# Reshaping an antibody against an XRE family regulator

The target is an XRE family transcriptional regulator from Trueperaceae: MTTATVVSAWEAFQAATGGIKRPETEADYETLRELLNDLTNRYNCNVEPYGSLFDLIATYMHDWELAHEPELKNLVATPQEMLAILMREHGVTQYQLDKEGVVNQGTLSRILKGERGISKALAKKLAERFGVKVELFI

The starting antibody Fv, numbered sequentially along each chain, is: VH: QVQLVQSGSELKKPGASVKVSCKASEYTFTDFGMNWVKQAPGQGFEWMGWIRTSTGKPTYAQGFTGRFVFSLDTSVSTAYLQISSLKAEDTATYYCANQRFSRILYWGQGTTVTVSS VL: DVVMTQTPPSLPVNPGEPASISCRSSQSLSRNPEFTFLHWYLQKPGQSPQLLIYKALYRFSGVPDRFSGSGSGTDFTLKISWVEAEDVGVYFCSQTLQYPLTFGGGTKLEIK

Computed backbone of the complex, before any changes:
Amino acid sequence: MTTATVVSAWEAFQAATGGIKRPETEADYETLRELLNDLTNRYNCNVEPYGSLFDLIATYMHDWELAHEPELKNLVATPQEMLAILMREHGVTQYQLDKEGVVNQGTLSRILKGERGISKALAKKLAERFGVKVELFI
Amino acid sequence: QVQLVQSGSELKKPGASVKVSCKASEYTFTDFGMNWVKQAPGQGFEWMGWIRTSTGKPTYAQGFTGRFVFSLDTSVSTAYLQISSLKAEDTATYYCANQRFSRILYWGQGTTVTVSS
Amino acid sequence: DVVMTQTPPSLPVNPGEPASISCRSSQSLSRNPEFTFLHWYLQKPGQSPQLLIYKALYRFSGVPDRFSGSGSGTDFTLKISWVEAEDVGVYFCSQTLQYPLTFGGGTKLEIK
Repeated sequence: MTTATVVSAWEAFQAATGGIKRPETEADYETLRELLNDLTNRYNCNVEPYGSLFDLIATYMHDWELAHEPELKNLVATPQEMLAILMREHGVTQYQLDKEGVVNQGTLSRILKGERGISKALAKKLAERFGVKVELFI
Repeated sequence: QVQLVQSGSELKKPGASVKVSCKASEYTFTDFGMNWVKQAPGQGFEWMGWIRTSTGKPTYAQGFTGRFVFSLDTSVSTAYLQISSLKAEDTATYYCANQRFSRILYWGQGTTVTVSS
Repeated sequence: DVVMTQTPPSLPVNPGEPASISCRSSQSLSRNPEFTFLHWYLQKPGQSPQLLIYKALYRFSGVPDRFSGSGSGTDFTLKISWVEAEDVGVYFCSQTLQYPLTFGGGTKLEIK
């Protein structure tokens, strides 16, 4: 993959879409909302390449919502519940996270049972491993 | 507290028309879209569509594209649902509900329209 | 359209007991649990519906902390850690992934 190849594809993407970018206005947000609606009606967003496009759009929408509706900040799920959800969604077992060197299985078992907290260091590793924001685990 | 106050319940004959009002207070009316939701007796909620209050552009759900009209009077922060050529199947409670980011936040108290056959 | 299936349709409970209500969607409402297109409402007798939980995992302002939400993908749960008399009413989920917005069939919670 070369820089020239990437720039050419990026230019084609910009020309075709006007750019999928973080909203700067409510109208930008509404454009993403309509795109997400259309995407999910036409494609299976549980599989690639549509899943990553869904994730990009949904992330931009969510970030805008958090910045523009203060009542959205009252998360009720615990960090360990978030971890359990992510493991299930990604099909990742405790054994697999141990094998990957993210967290040993004994520590992970205690975390998932609520017997042990998630350290800041582990939260960063988990966020990187699952491609999510570290705030989900703190 | 945000309030959505709807007009009173109505008894109508088949073929008549009804116009339900929904007056918003305690927030900037044009900052939130307005949904209309139908609940027939003994049934769940059915989304009829919404109107963008900043532009007046309606979006209707399939099945609500004919006899149903959403409108606004922004000068009095009021949304309207008009149903023409009323049928017995239109007997229901109709709710207005504001939204932001496609999420319904607050609901009106409901307006029951009864169409006697 | 996203079909929402809610169980149970009726839920009699004693005061002080926990309650759990399930909502299942015909397609995934999230790939990332932080950003889930599923919300929970309560309609108390004679009142307007009120928002309880949004995005599956967030409590709306003013909602008691005994209410919580969990789940991801296609399976979601509303939990009440202890039921009070004021919690009586019809609970329902809704999805906002796509239009038309769709709702679960409701769960009538009542005191035994």

All structures and binding effects here are computed predictions, not experimental findings.

## Heavy CDR3 and the light-chain loops

Heavy R103 forms a salt bridge with target E69, and light Y58 rests on target N74 and L75. Can we make heavy R103N and light Y58D without losing binding? No, predicted binding drops sharply. The variant has no reliable pose, so blaming the lost charge pair or aromatic surface is only a guess.

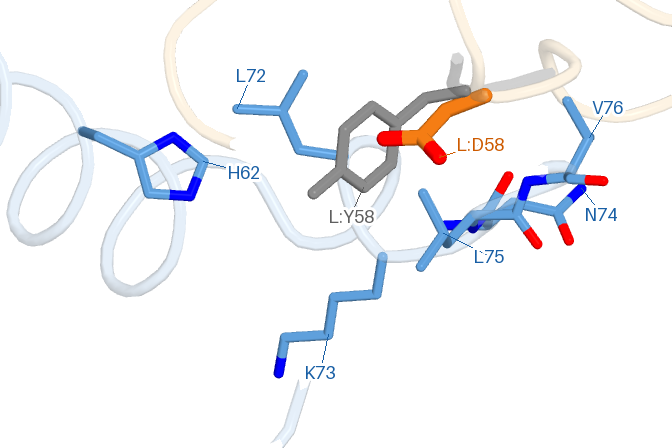
Light Y58D is overlaid on the earlier pose near target H62 and L72 to V76, with the old side chain gray, the new orange and the target blue. The close-ups each come from a single predicted structure, whose polar contacts are dashed; the discussion ignores those that don't recur across predictions.

Light Y54 hydrogen-bonds to the target backbone from E71 to K73, while light L57 pairs backbones with target V76. What is the effect of light Y54F and L57I? Neutral, by prediction. Light F54 still lies against target E71 and L72, and light I57 only grazes the target. The tyrosine hydroxyl seems dispensable.

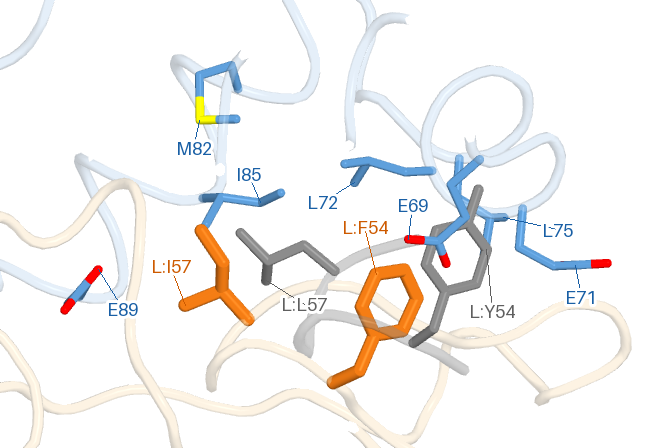
Light Y54F and L57I appear with target E71, L72, I85 and E89.

Light R31 forms salt bridges with target E48 and D55 and bonds to nearby backbone; light Y99's backbone bonds to target N37. Do light R31S and Y99F improve or spoil binding? They are predicted to spoil it. Light F99 keeps its bond, but light S31 touches only target F54, making the lost arginine the likelier cause.

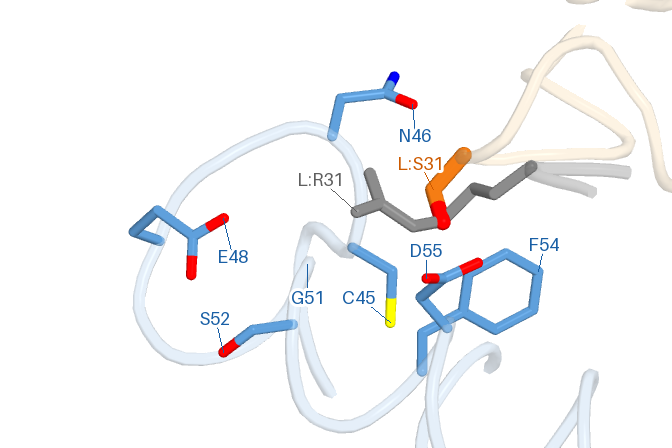
Light R31S is shown with target C45, E48, F54 and D55.

Light R59 and L97 make backbone hydrogen bonds to target N74 and R33, respectively. Are light R59L and L97Q safe to order? Yes, binding is expected to hold steady. Light L59 loses stable contact, while light Q97 keeps the bond and, like leucine, meets target T40 and F54. A backbone bond plausibly tolerates different side chains.

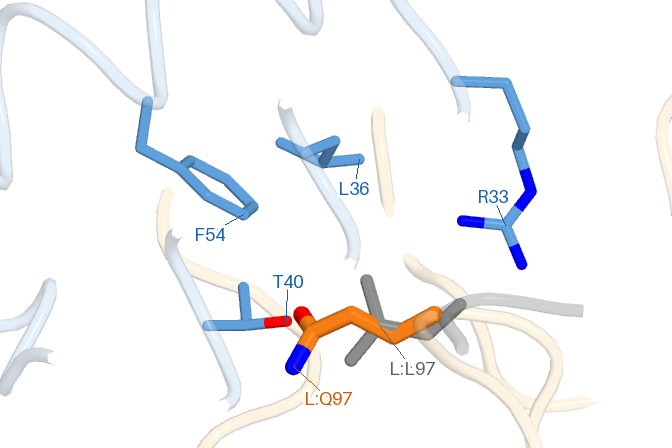
Light L97Q appears with target R33, L36, T40 and F54.

Next to light R59 and its bond to target N74, light F60 leans on target E71. What do light R59H and F60V do? Little, in the model. Light H59 skims the surface and light V60 meets target L75, suggesting that neither original side chain is essential.

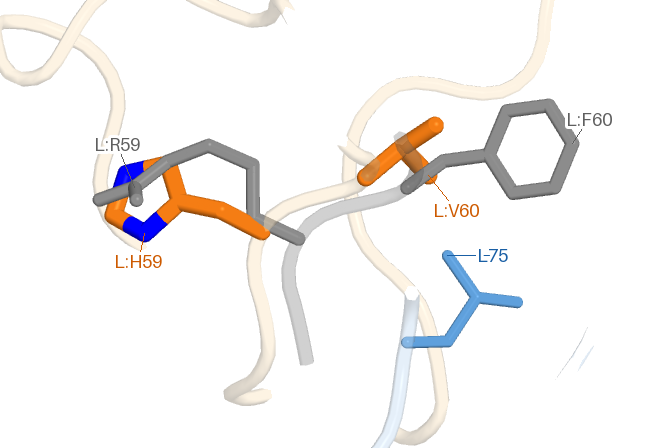
Light R59H and F60V appear near target L75, with the old binder overlaid on the new pose.

Heavy R100 forms a salt bridge with target E26, and light L57 nestles against target A77 and M82. Would heavy R100Y and light L57K help or hurt? They hurt predicted binding, and the pose shifts. Heavy Y100 retains a bond to the target H68 backbone but loses the bridge, while light K57 finds no steady partner. Either the missing charge pair or a lysine facing nonpolar surface could be responsible.

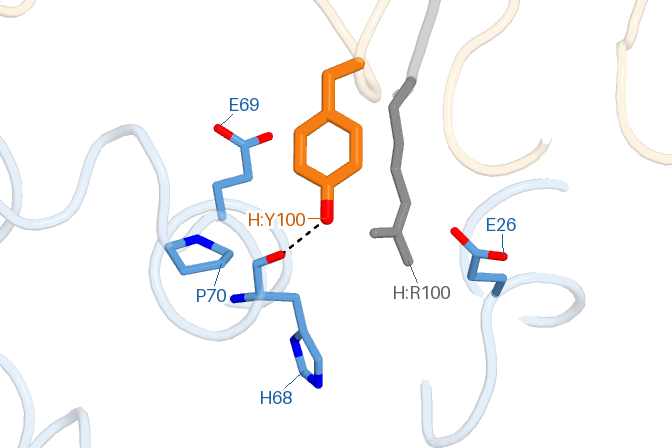
Heavy R100Y is shown with target E26, H68, E69 and P70.

## The CDR1 loops and their neighbors

Heavy F32 has no stable target contact, while light F35 covers target A58, T59 and H62. Can we order heavy F32Y and light F35I without worry? Yes, predicted binding improves, and both changes enter the baseline. Heavy Y32 hydrogen-bonds to target E69, which loses its bridge to heavy R103. Light I35 covers the same helical patch as before. The added hydroxyl, the smaller hydrophobe or both may help.

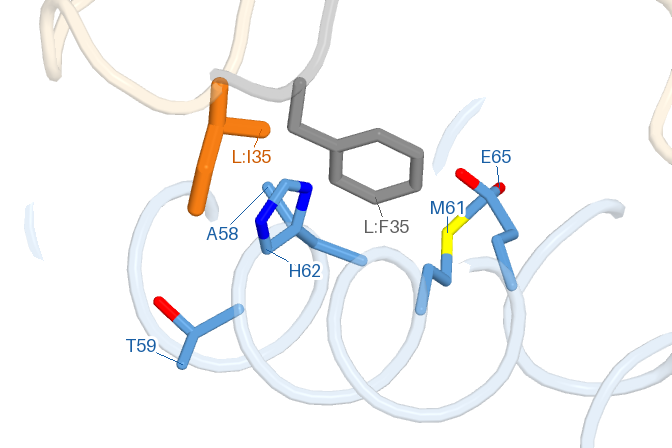
Light F35I appears with target A58, T59 and H62.

Heavy R100 still pairs with target E26, and light L97 touches target T40 and F54. What is the effect of heavy R100S and light L97T? Negative, the model predicts. The pose moves, heavy S100 bonds to target E69 instead, and light T97 loses target T40. A neutral hydrogen bond may be a poor substitute for the salt bridge, though reduced packing could also matter.

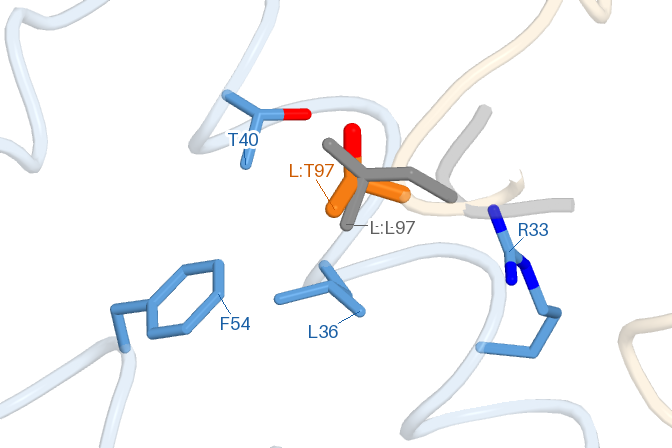
Light L97T is shown with target R33, T40 and F54.

In this baseline, light Y58 touches target L75 and A77 and hydrogen-bonds to target E81; light L97 sits as before. Do light Y58F and L97M improve or spoil binding? Neither, by prediction. Light F58 settles against target A77 and I85, and light M97 keeps target T40 but not F54. Similar nonpolar bulk apparently suffices.

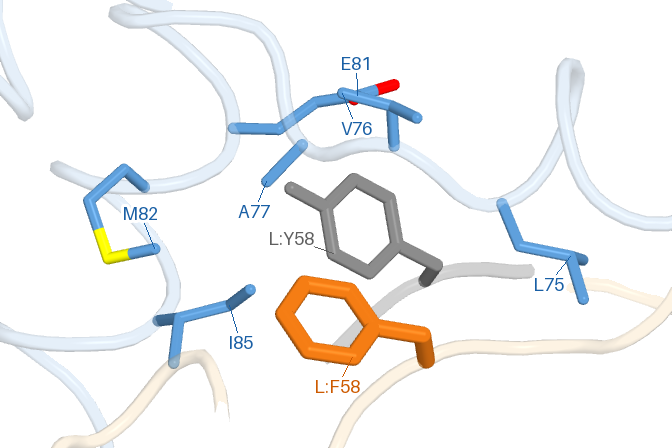
Light Y58F appears with target L75, A77, E81 and I85.

Light S28 brushes target N46, and light E34 forms a salt bridge with target R88. Can binding withstand light S28D and E34D? Yes, it is expected to hold. Light D28 sits closer against target N46, while the shorter light D34 loses the bridge, which may therefore contribute little.

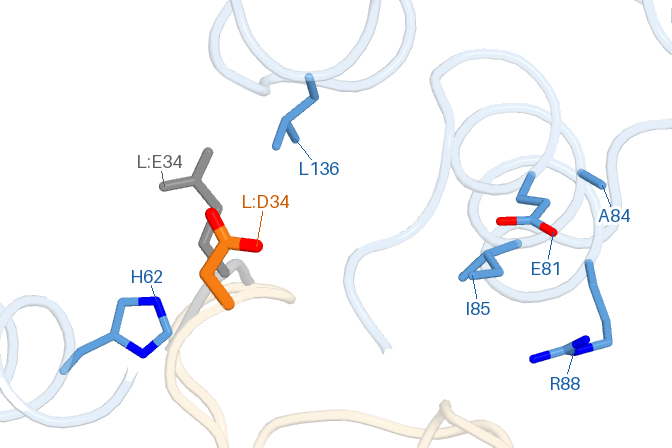
Light E34D is shown with target H62, A84 and R88.

Light I35 spans target A58, T59 and H62, while light Y99 now hardly reaches target N37. What is the effect of light I35V and Y99E? Negative, as computed. Light V35 loses target T59. Light E99 gains a salt bridge with target R33, but the backbones of light T96 and L97 lose their bonds to that arginine. The new charge pair may cost more than it gives, or valine may be too small.

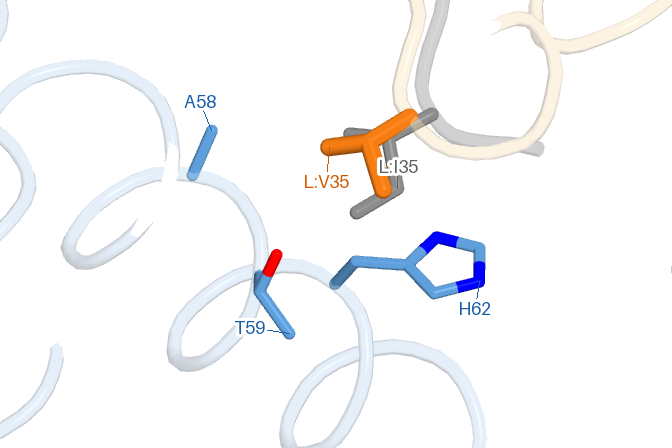
Light I35V appears with target A58, T59 and H62.

## Around light CDR2

Light Y54, a framework residue, now rests on target L72 and L75, and light Y99 grazes target N37. Would light Y54A and Y99G help or hurt? Neither, the model suggests. Both small replacements make only glancing contact, so neither ring seems essential, although rearranged heavy-chain contacts may compensate.

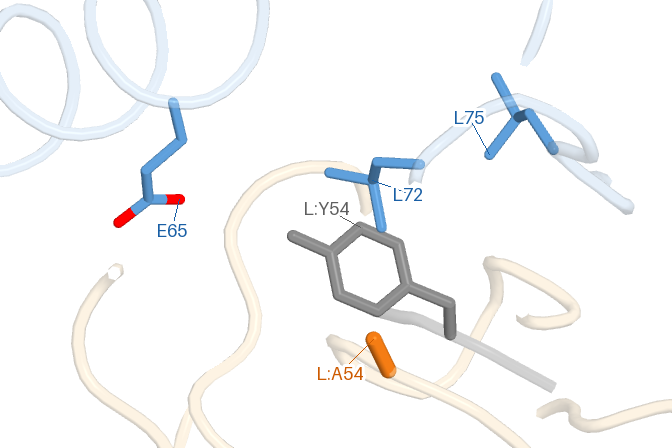
Light Y54A is shown with target E65, L72 and L75.

Light Y54 and Y58 both touch target L75. Can we make light Y54H and Y58W without sacrificing binding? Yes, predicted binding improves, and the pair joins the baseline. Light H54 hydrogen-bonds to the target E71 backbone, and light W58 spreads across target H62 and L72 to L75. Light L57 also regains its backbone pairing with target V76. The broad indole plausibly suits this loop, but this step cannot separate the two changes.

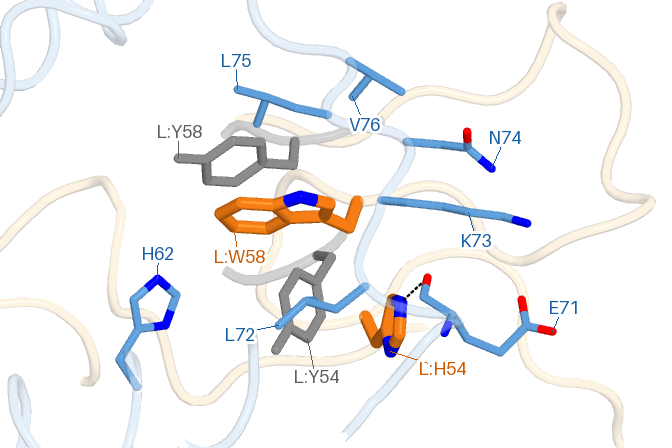
Light Y58W and Y54H appear with target H62 and E71 to V76.

## The target's acidic patches

Light S28 lies just within reach of target N46, and light R31 pairs with target D55. What is the effect of light S28Y and R31D? The prediction is negative. Light Y28 rests on target N46, but light D31 puts a negative charge beside target D55. As with serine, losing the arginine probably matters, now with repulsion added.

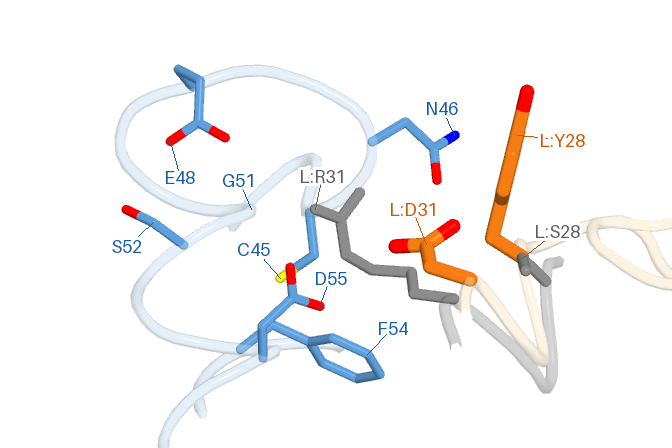
Light R31D and S28Y are shown with target N46, E48, F54 and D55.

Light K55 hydrogen-bonds to target H62 and pairs with target E65, while light S61 bonds to target E71. Do light K55R and S61T improve or spoil binding? They spoil it in the model. Light R55 keeps the salt bridge but loses target H62, light T61 has no steady contact, and light H54 loses its bond to target E71. Even conservative additions of bulk may upset hydrogen-bond geometry here.

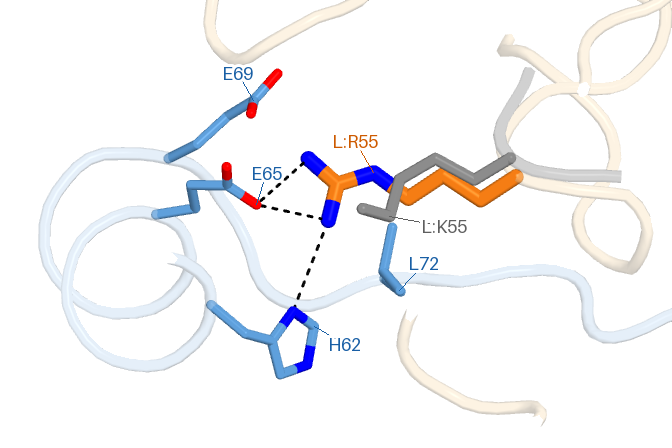
Light K55R appears with target H62, E65, E69 and L72.

Heavy R100 bridges to target E26, and light I35 covers target A58, T59 and H62. Are heavy R100E and light I35K safe to order? No, predicted binding falls steeply, and the pose shifts. Heavy E100 loses the bridge and lands near like-charged target E69. Light K35 keeps its neighbors but brings charge to a patch previously covered by hydrophobes. Repulsion and the cost of stripping water from lysine may both contribute.

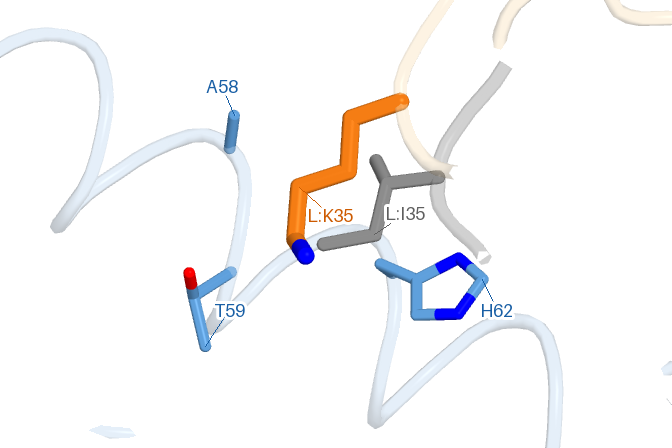
Light I35K is shown with target A58, T59 and H62.

## The interface as a whole

The best design carries heavy F32Y and light F35I, Y54H and Y58W. It is predicted to bind far better than the start, with moderate confidence in the modelled interface.

Its sequence is: VH: QVQLVQSGSELKKPGASVKVSCKASEYTFTDYGMNWVKQAPGQGFEWMGWIRTSTGKPTYAQGFTGRFVFSLDTSVSTAYLQISSLKAEDTATYYCANQRFSRILYWGQGTTVTVSS VL: DVVMTQTPPSLPVNPGEPASISCRSSQSLSRNPEITFLHWYLQKPGQSPQLLIHKALWRFSGVPDRFSGSGSGTDFTLKISWVEAEDVGVYFCSQTLQYPLTFGGGTKLEIK

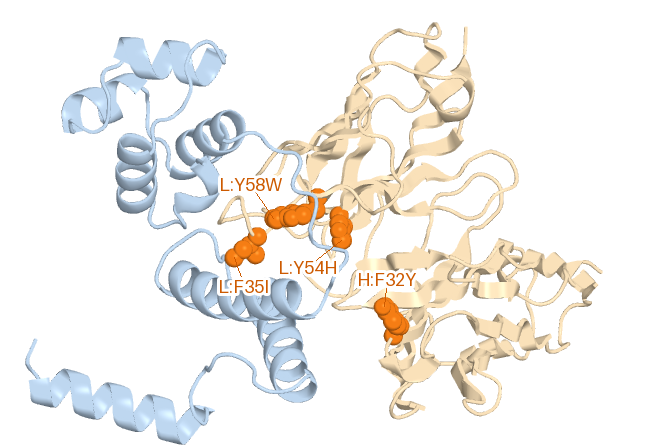
The final complex shows the target in pale blue, the binder in pale orange and the changed side chains as orange spheres.

The predictions favor positive side chains facing this target's acids: arginine at heavy 100 for target E26, arginine at light 31 for target D55, and lysine at light 55 for target E65 and H62. Heavy R103, which ends up paired with target E65, also looks worth keeping. Every step replacing one of these lowers predicted binding, though always alongside another change.

For packing, they favor isoleucine at light 35 against the target helix, and tryptophan at light 58 with histidine at light 54 along the target's E71 to L75 loop. Tyrosine at heavy 32 arrives with the isoleucine, although its hydrogen bond is absent from the final model. Light 54, 59 and 97 accept some variety.

The predictions argue against acids at light 31, 58 or 99 or heavy 100, lysine at light 35 or 57, and new contacts gained at the expense of the backbone hydrogen bonds to target R33.